# Side-chain replacements at the interface of an antibody Fv and a helical target

The target was a carboxymuconolactone decarboxylase-like domain-containing protein from Pseudomonadota: MSESREKGRQVVREMLGEEFLGAMDAAAASGGFGADAASLALENAFGDAWARPGLDRRSRSLVTLGMLIAQRTPWEFSNHVRIGLANGLTEKELEEVVLHAIPYVGFPAVSIALKACKDVLGEKVATVQE

The starting binder was an antibody Fv: VH: EVQLVQSGAEVKKPGASVKVSCKASGYTFTDFFHHWVRQAPGQGLEWIGGIDTKFDDIKYRQKFQGRVTMTADTSTSTVYMELSSLRSEDTAVYYCARLWFYDPFVRPDEVRDVWGQGTLVTVSS VL: DVQVTQSPSSLSASVGDRVTITCRSSQSLSGFVVITFLSWYLHKPGKAPQLLIYEASKRASGVPDRFSGSGSGTDFTLTISSLQPEDFATYYCMQHVLGLRTFGQGTKVEIK

Structure prediction before any mutation:
Amino acid sequence: MSESREKGRQVVREMLGEEFLGAMDAAAASGGFGADAASLALENAFGDAWARPGLDRRSRSLVTLGMLIAQRTPWEFSNHVRIGLANGLTEKELEEVVLHAIPYVGFPAVSIALKACKDVLGEKVATVQE
Amino acid sequence: EVQLVQSGAEVKKPGASVKVSCKASGYTFTDFFHHWVRQAPGQGLEWIGGIDTKFDDIKYRQKFQGRVTMTADTSTSTVYMELSSLRSEDTAVYYCARLWFYDPFVRPDEVRDVWGQGTLVTVSS
Amino acid sequence: DVQVTQSPSSLSASVGDRVTITCRSSQSLSGFVVITFLSWYLHKPGKAPQLLIYEASKRASGVPDRFSGSGSGTDFTLTISSLQPEDFATYYCMQHVLGLRTFGQGTKVEIK
């Protein structure tokens, strides 16, 4: 196992947990469609980029969240809300990230991100109850 | 043989606590996550929480946070679930389980859960 | 909280029927790259739940091939191609993104 792979596995364990790491490892070892992409994610995304010392994980989460709001990718944004919490972001700071995006990406993208963020933080989606 | 054996049925009054045990055998206890799932009469399955003793990782469903404590004794391969401040709606069958999780060294033809026999906990005044 | 909702809540069927149950998640159950955190369970009164399908579409060990799963993202389906007498039970979908688990409310499959 390469040094990048070992680092990436440790980063995923710390930010996403053992079960998520196990799923990525199994995908990478599968030999099927997507196995090389899973390997590249472990090695290059997590092992090479996220493990770099020049920017801490908290700051990397802030950068990543901003890009994902702009791309309107709520599934990946939800994962990175969870990663941001693991990297020391507070619920208040996550709200500020979403609010800060308004002048740069507009209300429609922010609405998508707000819903995803509230779902992760455990806020109930309002349902009509008596 | 791979199995989970739970402690016997309990009858409790509201406000009390219950501690259910679950003893694992036939496999390396610390290699797996162990979970508690309950089913109240006429209701569906409800996950309570899970424990990974290898990395000291414990997760609870938010609904139970503050009332549930899960512990493990690796020397006896036993997991415990304690639920406090019992209410009548906590009446249920409580299952312990070794739920499937991804492991790159486990072969695909070995994907299965292991479940305990269930423990009835009755909460009545 | 990731919520999963099943449809229908119950159905009546005869031996040999094709049965389809759906599960919808409040969030995508796909992780990075093609990883899917959805399982299907069978549960009979007086017995422990039994894992049928993992990763949305893969059969667990010993599960007959009449059981199949499909779907991705937020929408998933369990299909029983030819219902057998032992298949009358309650079926649950379960998500486990990031290690937290949520069961659907269940679908009871009853004999007609």
């Amino acid at each position: 196992m390469s040094e990048s792979r070992e680092k990436g596995r440790q980063v995923v364990r710390e930010m996403l947990g053992e079960e998520f790491l196990g799923a990525m490892d199994a995908a990478a070892a599968s030999g099927g469609f997507g196995a090389d992409a899973a390997s590249l994610a472990l090695e290059n995304a997590f092992g090479d980029a996220w493990a770099r010392p020049g920017l801490d994980r908290r700051s990397r989460s802030l950068v990543t969240l901003g890009m994902l709001i702009a791309q309107r990718t709520p599934w990946e944004f939800s994962n990175h809300v969870r990663i941001g919490l693991a990297n020391g972001l507070t619920e208040k700071e996550l709200e500020e990230v979403v609010l800060h995006a308004i002048p740069y990406v507009g209300f429609p993208a922010v609405s998508i991100a707000l819903k995803a963020c509230k779902d992760v933080l455990g806020e109930k989606v309002a349902t009509v109850q008596e | 043989e791979v199995q989970l054996v739970q402690s016997g049925a309990e009858v409790k009054k509201p406000g009390a606590s219950v501690k259910v045990s679950c003893k694992a055998s036939g496999y390396t206890f610390t290699d797996f996550f162990h979970h508690w799932v309950r089913q109240a009469p006429g209701q569906g399955l409800e996950w309570i929480g899970g424990i990974d003793t290898k990395f000291d990782d414990i997760k609870y469903r938010q609904k139970f946070q503050g009332r549930v404590t899960m512990t493990a004794d690796t020397s006896t391969s036993t997991v415990y679930m304690e639920l406090s401040s019992l209410r009548s709606e906590d009446t249920a069958v409580y299952y312990c389980a070794r739920l499937w999780f991804y492991d790159p060294f486990v072969r695909p033809d070995e994907v299965r859960d292991v479940w305990g026999q269930g423990t009835l906990v009755t909460v009545s005044s | 909280d990731v919520q999963v909702t099943q449809s229908p809540s119950s159905l009546s069927a005869s031996v040999g029927d094709r049965v389809t149950i759906t599960c919808r998640s409040s969030q995508s159950l796909s992780g990075f790259v093609v990883i899917t955190f959805l399982s299907w369970y069978l549960h009979k009164p007086g017995k422990a739940p039994q894992l049928l399908i993992y990763e949305a579409s893969k059969r667990a060990s010993g599960v007959p091939d009449r059981f199949s799963g499909s779907g991705s993202g937020t929408d998933f389906t369990l299909t029983i191609s030819s219902l057998q007498p032992e298949d009358f039970a309650t079926y649950y979908c379960m998500q486990h993104v990031l290690g937290l688990r949520t069961f659907g409310q269940g679908t009871k499959v009853e004999i007609k």

The site lay on the target's helices and combined acidic residues (Glu18, Glu19), hydrophobic residues (Leu16, Phe20, Phe46) and a mixed stretch from Trp75 to Ile83. Binder residues are marked HC (heavy chain) or LC (light chain) and numbered sequentially along each chain. All structures and binding changes were computed, not measured, and reflect a model's assessment of each interface. Each mutant was compared with its parent, the best design at that point.

## CDR-H3 and the light-chain loops

HC Tyr102Trp with LC Phe32Trp was disfavored by the calculation. Both replacements enlarged an aromatic side chain, in CDR-H3 and CDR-L1 respectively. Neither the starting design nor the mutant could be placed reliably on the target, so contacts offered no explanation.

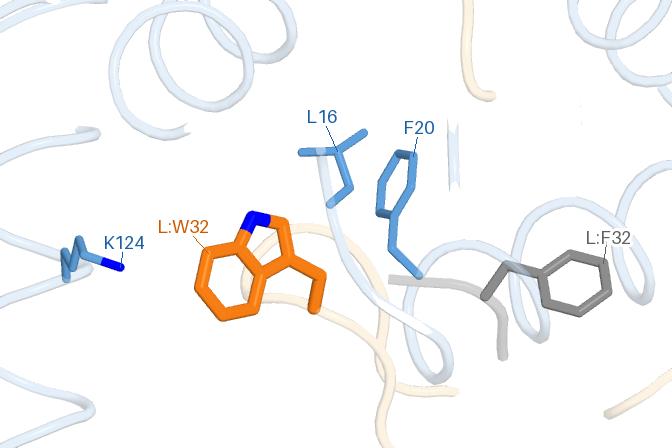
LC Phe32Trp, with the parent overlaid on the mutant's pose, showing the old side chain in gray, the new one in orange and target Leu16, Phe20 and Lys124 in blue. The close-ups each come from a single predicted structure, whose polar contacts are dashed; a bond that most other predictions lack is treated as absent in the text.

Combining HC Tyr102Arg and HC Pro104Val was predicted to be damaging. CDR-H3 gained a positive charge while losing an aromatic ring and proline's backbone restraint, but the binding mode remained too uncertain to show which mattered.

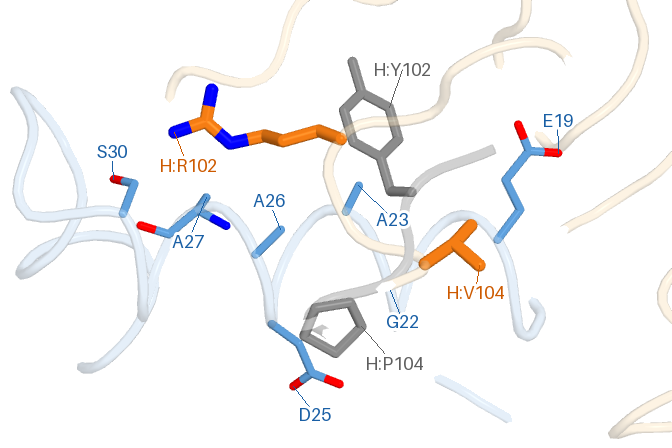
HC Tyr102Arg and HC Pro104Val near target Glu19, Gly22, Ala23, Asp25 and Ala26.

The mutant carrying LC Val34Pro and LC Arg101Leu was expected to be a weaker binder. It constrained the CDR-L1 backbone and removed a charge from CDR-L3, again without yielding a dependable complex.

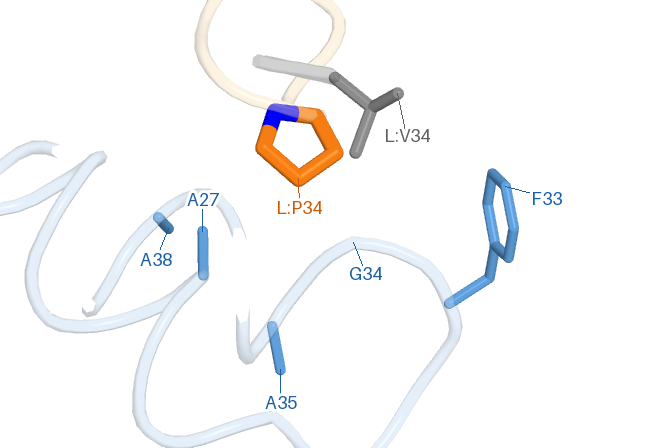
LC Val34Pro beside target Phe33, Gly34, Ala35 and Ala38.

The calculation also disfavored LC Phe37Gly with LC Arg101Gly. Exchanging large side chains for glycine may have loosened both loops, although there were no trustworthy contacts to support this. The starting design remained the parent.

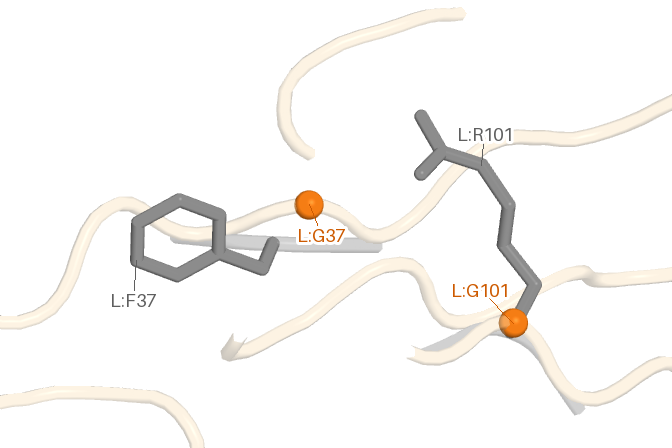
LC Phe37Gly and LC Arg101Gly, with the parent overlaid on the mutant's pose and no target residue near enough to draw.

## CDR-H2, CDR-L3 and neighboring loops

HC Phe55His with LC Leu98Phe was predicted to be advantageous, and this mutant became the parent. The Fv now adopted a defined position. In CDR-H2, HC His55 lay against target Glu18, while in CDR-L3, LC Phe98 met target Leu16, Phe20, Asn79 and Arg82. Histidine plausibly offered the carboxylate a more polar partner, and phenylalanine could cover more of the hydrophobic patch than leucine. Their contributions could not be separated.

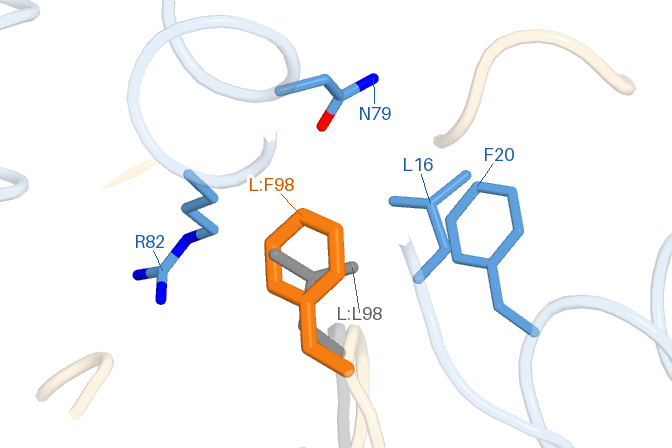
LC Leu98Phe among target Leu16, Phe20, Asn79 and Arg82.

Together, HC Phe33Tyr, HC His55Tyr and LC Val33Phe were expected to give a weaker binder. In the parent, HC Phe33 of CDR-H1 touched target Glu18 and Glu19, HC His55 touched Glu18, and LC Val33 rested on target Ala38. With all three enlarged, the binding mode became uncertain.

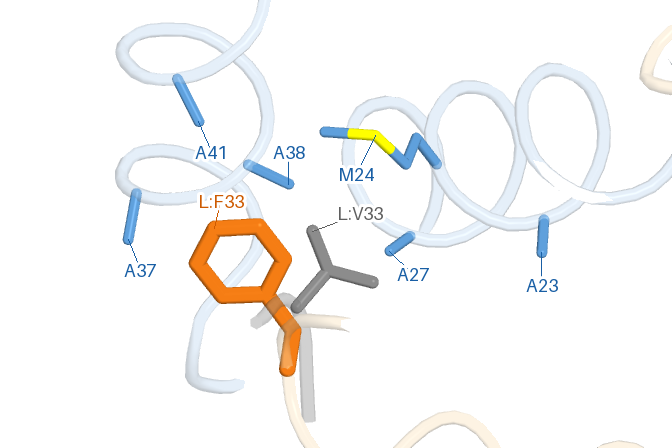
LC Val33Phe in the triple mutant, near target Met24, Ala37 and Ala38.

HC His55Tyr and LC Val33Phe, without the CDR-H1 replacement, were likewise disfavored. The complex was again poorly defined, so HC Phe33Tyr was not needed for the loss. Tyrosine may have suited target Glu18 less well than histidine, or phenylalanine may have crowded the helix at target Ala38.

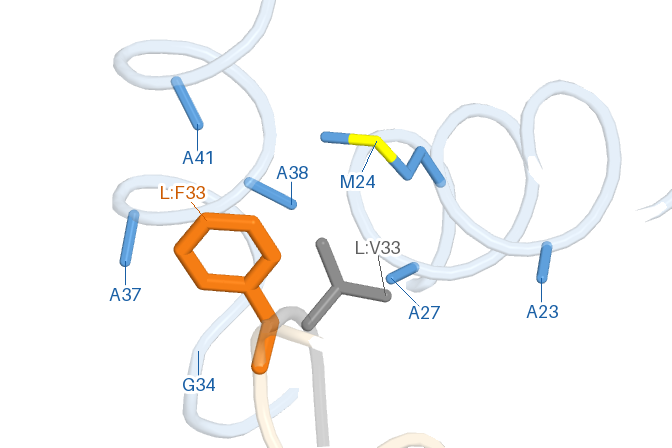
LC Val33Phe in the double mutant, near target Gly34, Ala37 and Ala38.

## Loops facing target Glu18 to Asp25

LC Phe37Trp with LC Arg101Ser was predicted to be severely damaging. LC Phe37 had packed against target Phe20 and Ala23, and LC Arg101 had formed a salt bridge with target Glu19. Serine could not preserve that charge pair, and tryptophan may have been too bulky. Either could explain why the mutant had no reliable placement.

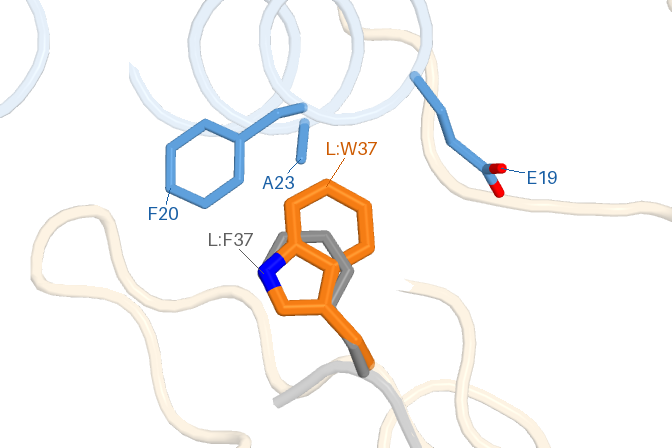
LC Phe37Trp, overlaid on the parent's pose, with target Glu19, Phe20 and Ala23.

Pairing HC Phe101Arg with LC Phe98Pro was disfavored by the calculation. The replacements removed one ring from target Glu19 and another from the patch around target Leu16 and Phe20. Although arginine might in principle pair with glutamate, no credible arrangement emerged.

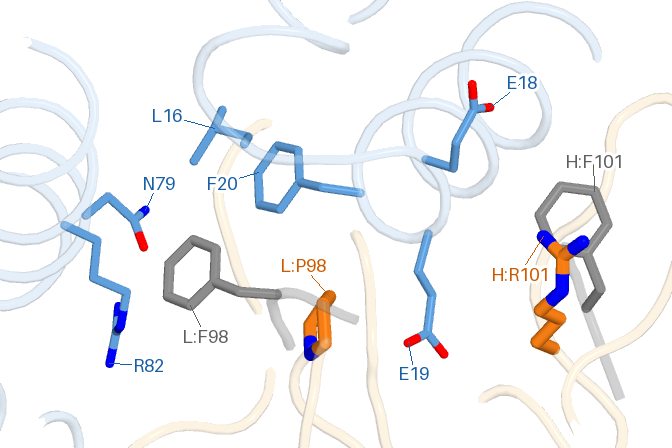
LC Phe98Pro and HC Phe101Arg with target Leu16, Glu19, Phe20 and Arg82.

A weaker binder was also expected from HC His55Leu with HC Pro104Phe. Leucine placed a purely nonpolar group where histidine had met target Glu18, and phenylalanine added bulk where proline had only grazed target Asp25. The mutant's orientation was uncertain, leaving the cause unresolved.

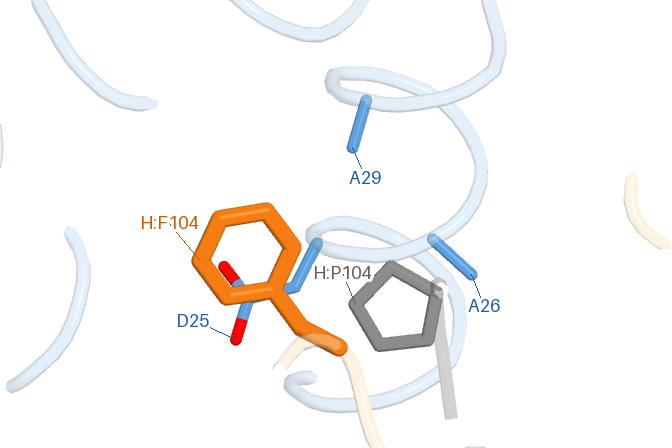
HC Pro104Phe near target Asp25, Ala26 and Ala29.

The single replacement HC Asp103Thr was favored by the calculation and carried forward. The aspartate had made no consistent contact, and threonine only brushed target Glu18 and Gly22. Nearby, HC Phe101 gained contact with target Ala23, and HC Pro104 with target Glu18 and Leu21. Meanwhile, LC Phe37 left target Ala23, and LC His96 lost a hydrogen bond to target Glu19. Removing a negative charge probably let CDR-H3 settle closer to this acidic helix.

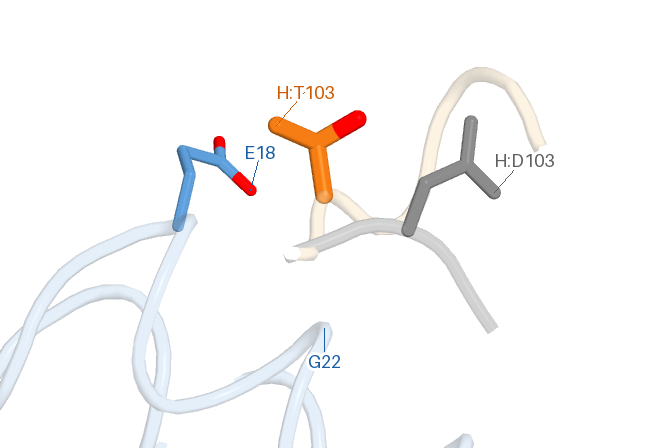
HC Asp103Thr, with the parent overlaid on the mutant's pose, beside target Glu18 and Gly22.

## The light-chain surface and the tip of CDR-H3

The mutant combining LC Gln27Met, LC Val34Gly and LC Val97Ile was expected to be a stronger binder and became the parent. LC Gln27 had hydrogen-bonded to target Arg82 and Glu123, whereas methionine lay against target Asp119 and Val120. LC Gly34 gave up valine's contact with target Gly34, and the longer LC Ile97 packed against target Phe20, which valine had scarcely reached. LC Phe32 also gained target Asn79, while LC Thr74 lost target Trp75. Better nonpolar packing was a plausible cause, but no replacement was tested alone.

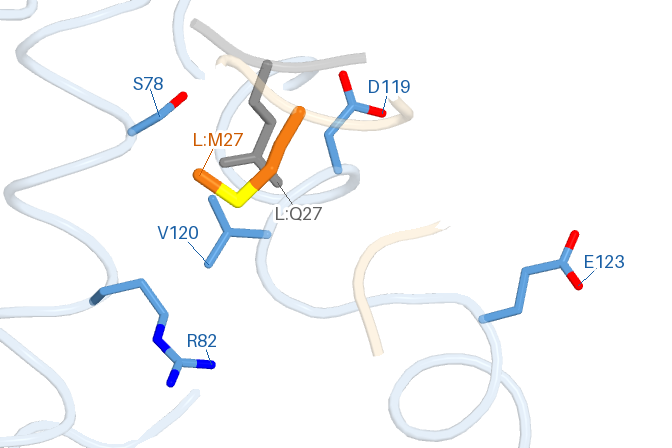
LC Gln27Met with target Arg82, Asp119, Val120 and Glu123.

HC Thr103Tyr with LC Phe98His was strongly disfavored. Tyrosine only skimmed target Gly22, while histidine kept target Arg82 but lost Leu16 and Phe20. HC Pro104 gained target Gly22, but HC Phe105 and HC Asp52 drew away from target Glu18, and LC Phe32 from target Asn79. A polar ring probably fitted the hydrophobic patch poorly, though tyrosine's bulk may have contributed.

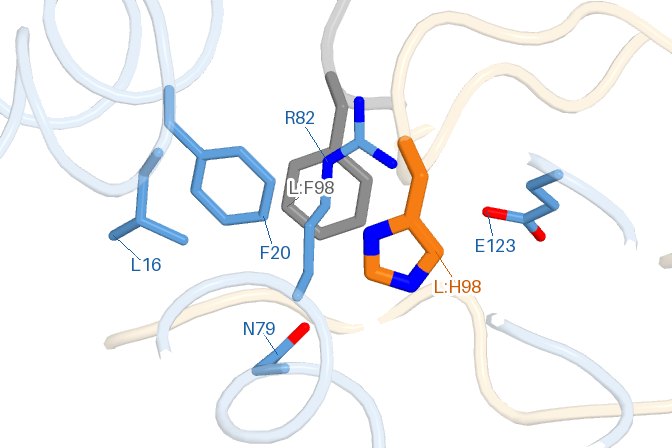
LC Phe98His with target Leu16, Phe20, Asn79 and Arg82.

LC Phe32His with LC Phe37Val was expected to produce a far weaker binder. LC Phe32 had occupied a pocket lined by target Leu16, Phe20, Phe46, Glu76, Asn79, His80 and Ile83, and LC Phe37 had also leaned on target Phe20. The mutant lacked a well-defined complex, consistent with smaller or more polar side chains failing to cover this largely hydrophobic surface.

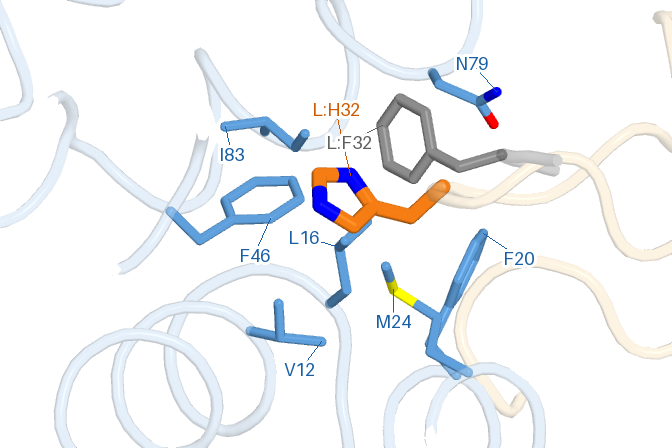
LC Phe32His, overlaid on the parent's pose, among target Leu16, Phe20, Phe46 and Ile83.

HC Pro104Leu alone was predicted to be damaging. Proline had rested on target Glu18 and Leu21, whereas leucine found no lasting contact. HC Phe105 also lost target Glu18 and LC Ile35 lost target Met24, although LC Phe37 regained target Ala23. Proline probably held the loop in a suitable shape, a reading consistent with the disfavored double mutants carrying valine or phenylalanine here.

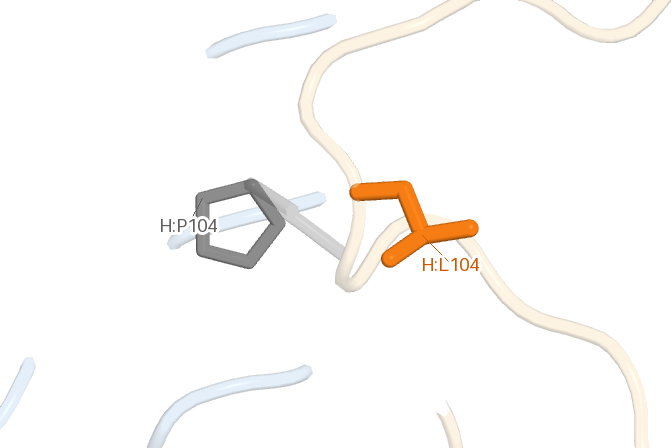
HC Pro104Leu, with the parent overlaid on the mutant's pose and no target residue near enough to draw.

## The interface as a whole

The best design carried HC Phe55His and Asp103Thr together with LC Gln27Met, Val34Gly, Val97Ile and Leu98Phe. It was expected to be a far stronger binder than the start, although its interface was predicted with only moderate confidence.

Its sequence was: VH: EVQLVQSGAEVKKPGASVKVSCKASGYTFTDFFHHWVRQAPGQGLEWIGGIDTKHDDIKYRQKFQGRVTMTADTSTSTVYMELSSLRSEDTAVYYCARLWFYTPFVRPDEVRDVWGQGTLVTVSS VL: DVQVTQSPSSLSASVGDRVTITCRSSMSLSGFVGITFLSWYLHKPGKAPQLLIYEASKRASGVPDRFSGSGSGTDFTLTISSLQPEDFATYYCMQHIFGLRTFGQGTKVEIK

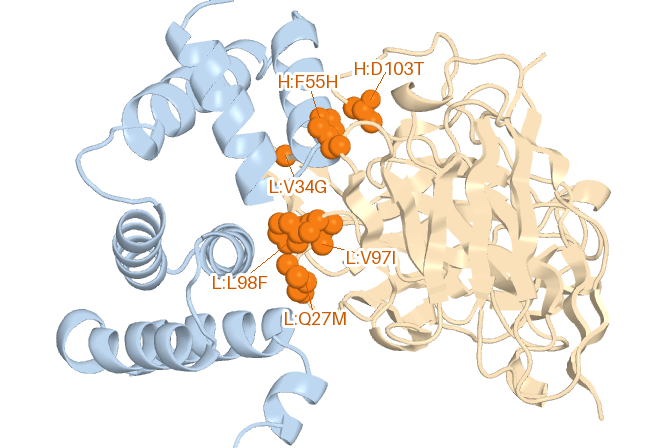
The final complex, with the target in pale blue, the binder in pale orange and side chains differing from the start as orange spheres.

The predictions favored hydrophobic cover around target Leu16 and Phe20, supplied by LC Phe32 in the pocket and by LC Phe37, Ile97 and Phe98 nearby. At the acidic patch, they favored designs with polar or positive partners: in the best design, HC His55 hydrogen-bonded to target Glu18 and LC Arg101 paired with target Glu19. HC Asp52 remained close to the like-charged target Glu18, a possible liability that went untested.

The clearest preferences, each resting on a single replacement, were for small, neutral threonine over aspartate at HC 103 and for proline over leucine at HC 104. With less certainty, because the replacements came in combination, the predictions argued against making the light-chain phenylalanines polar, smaller or larger, enlarging LC Val33, or giving up HC His55 or LC Arg101.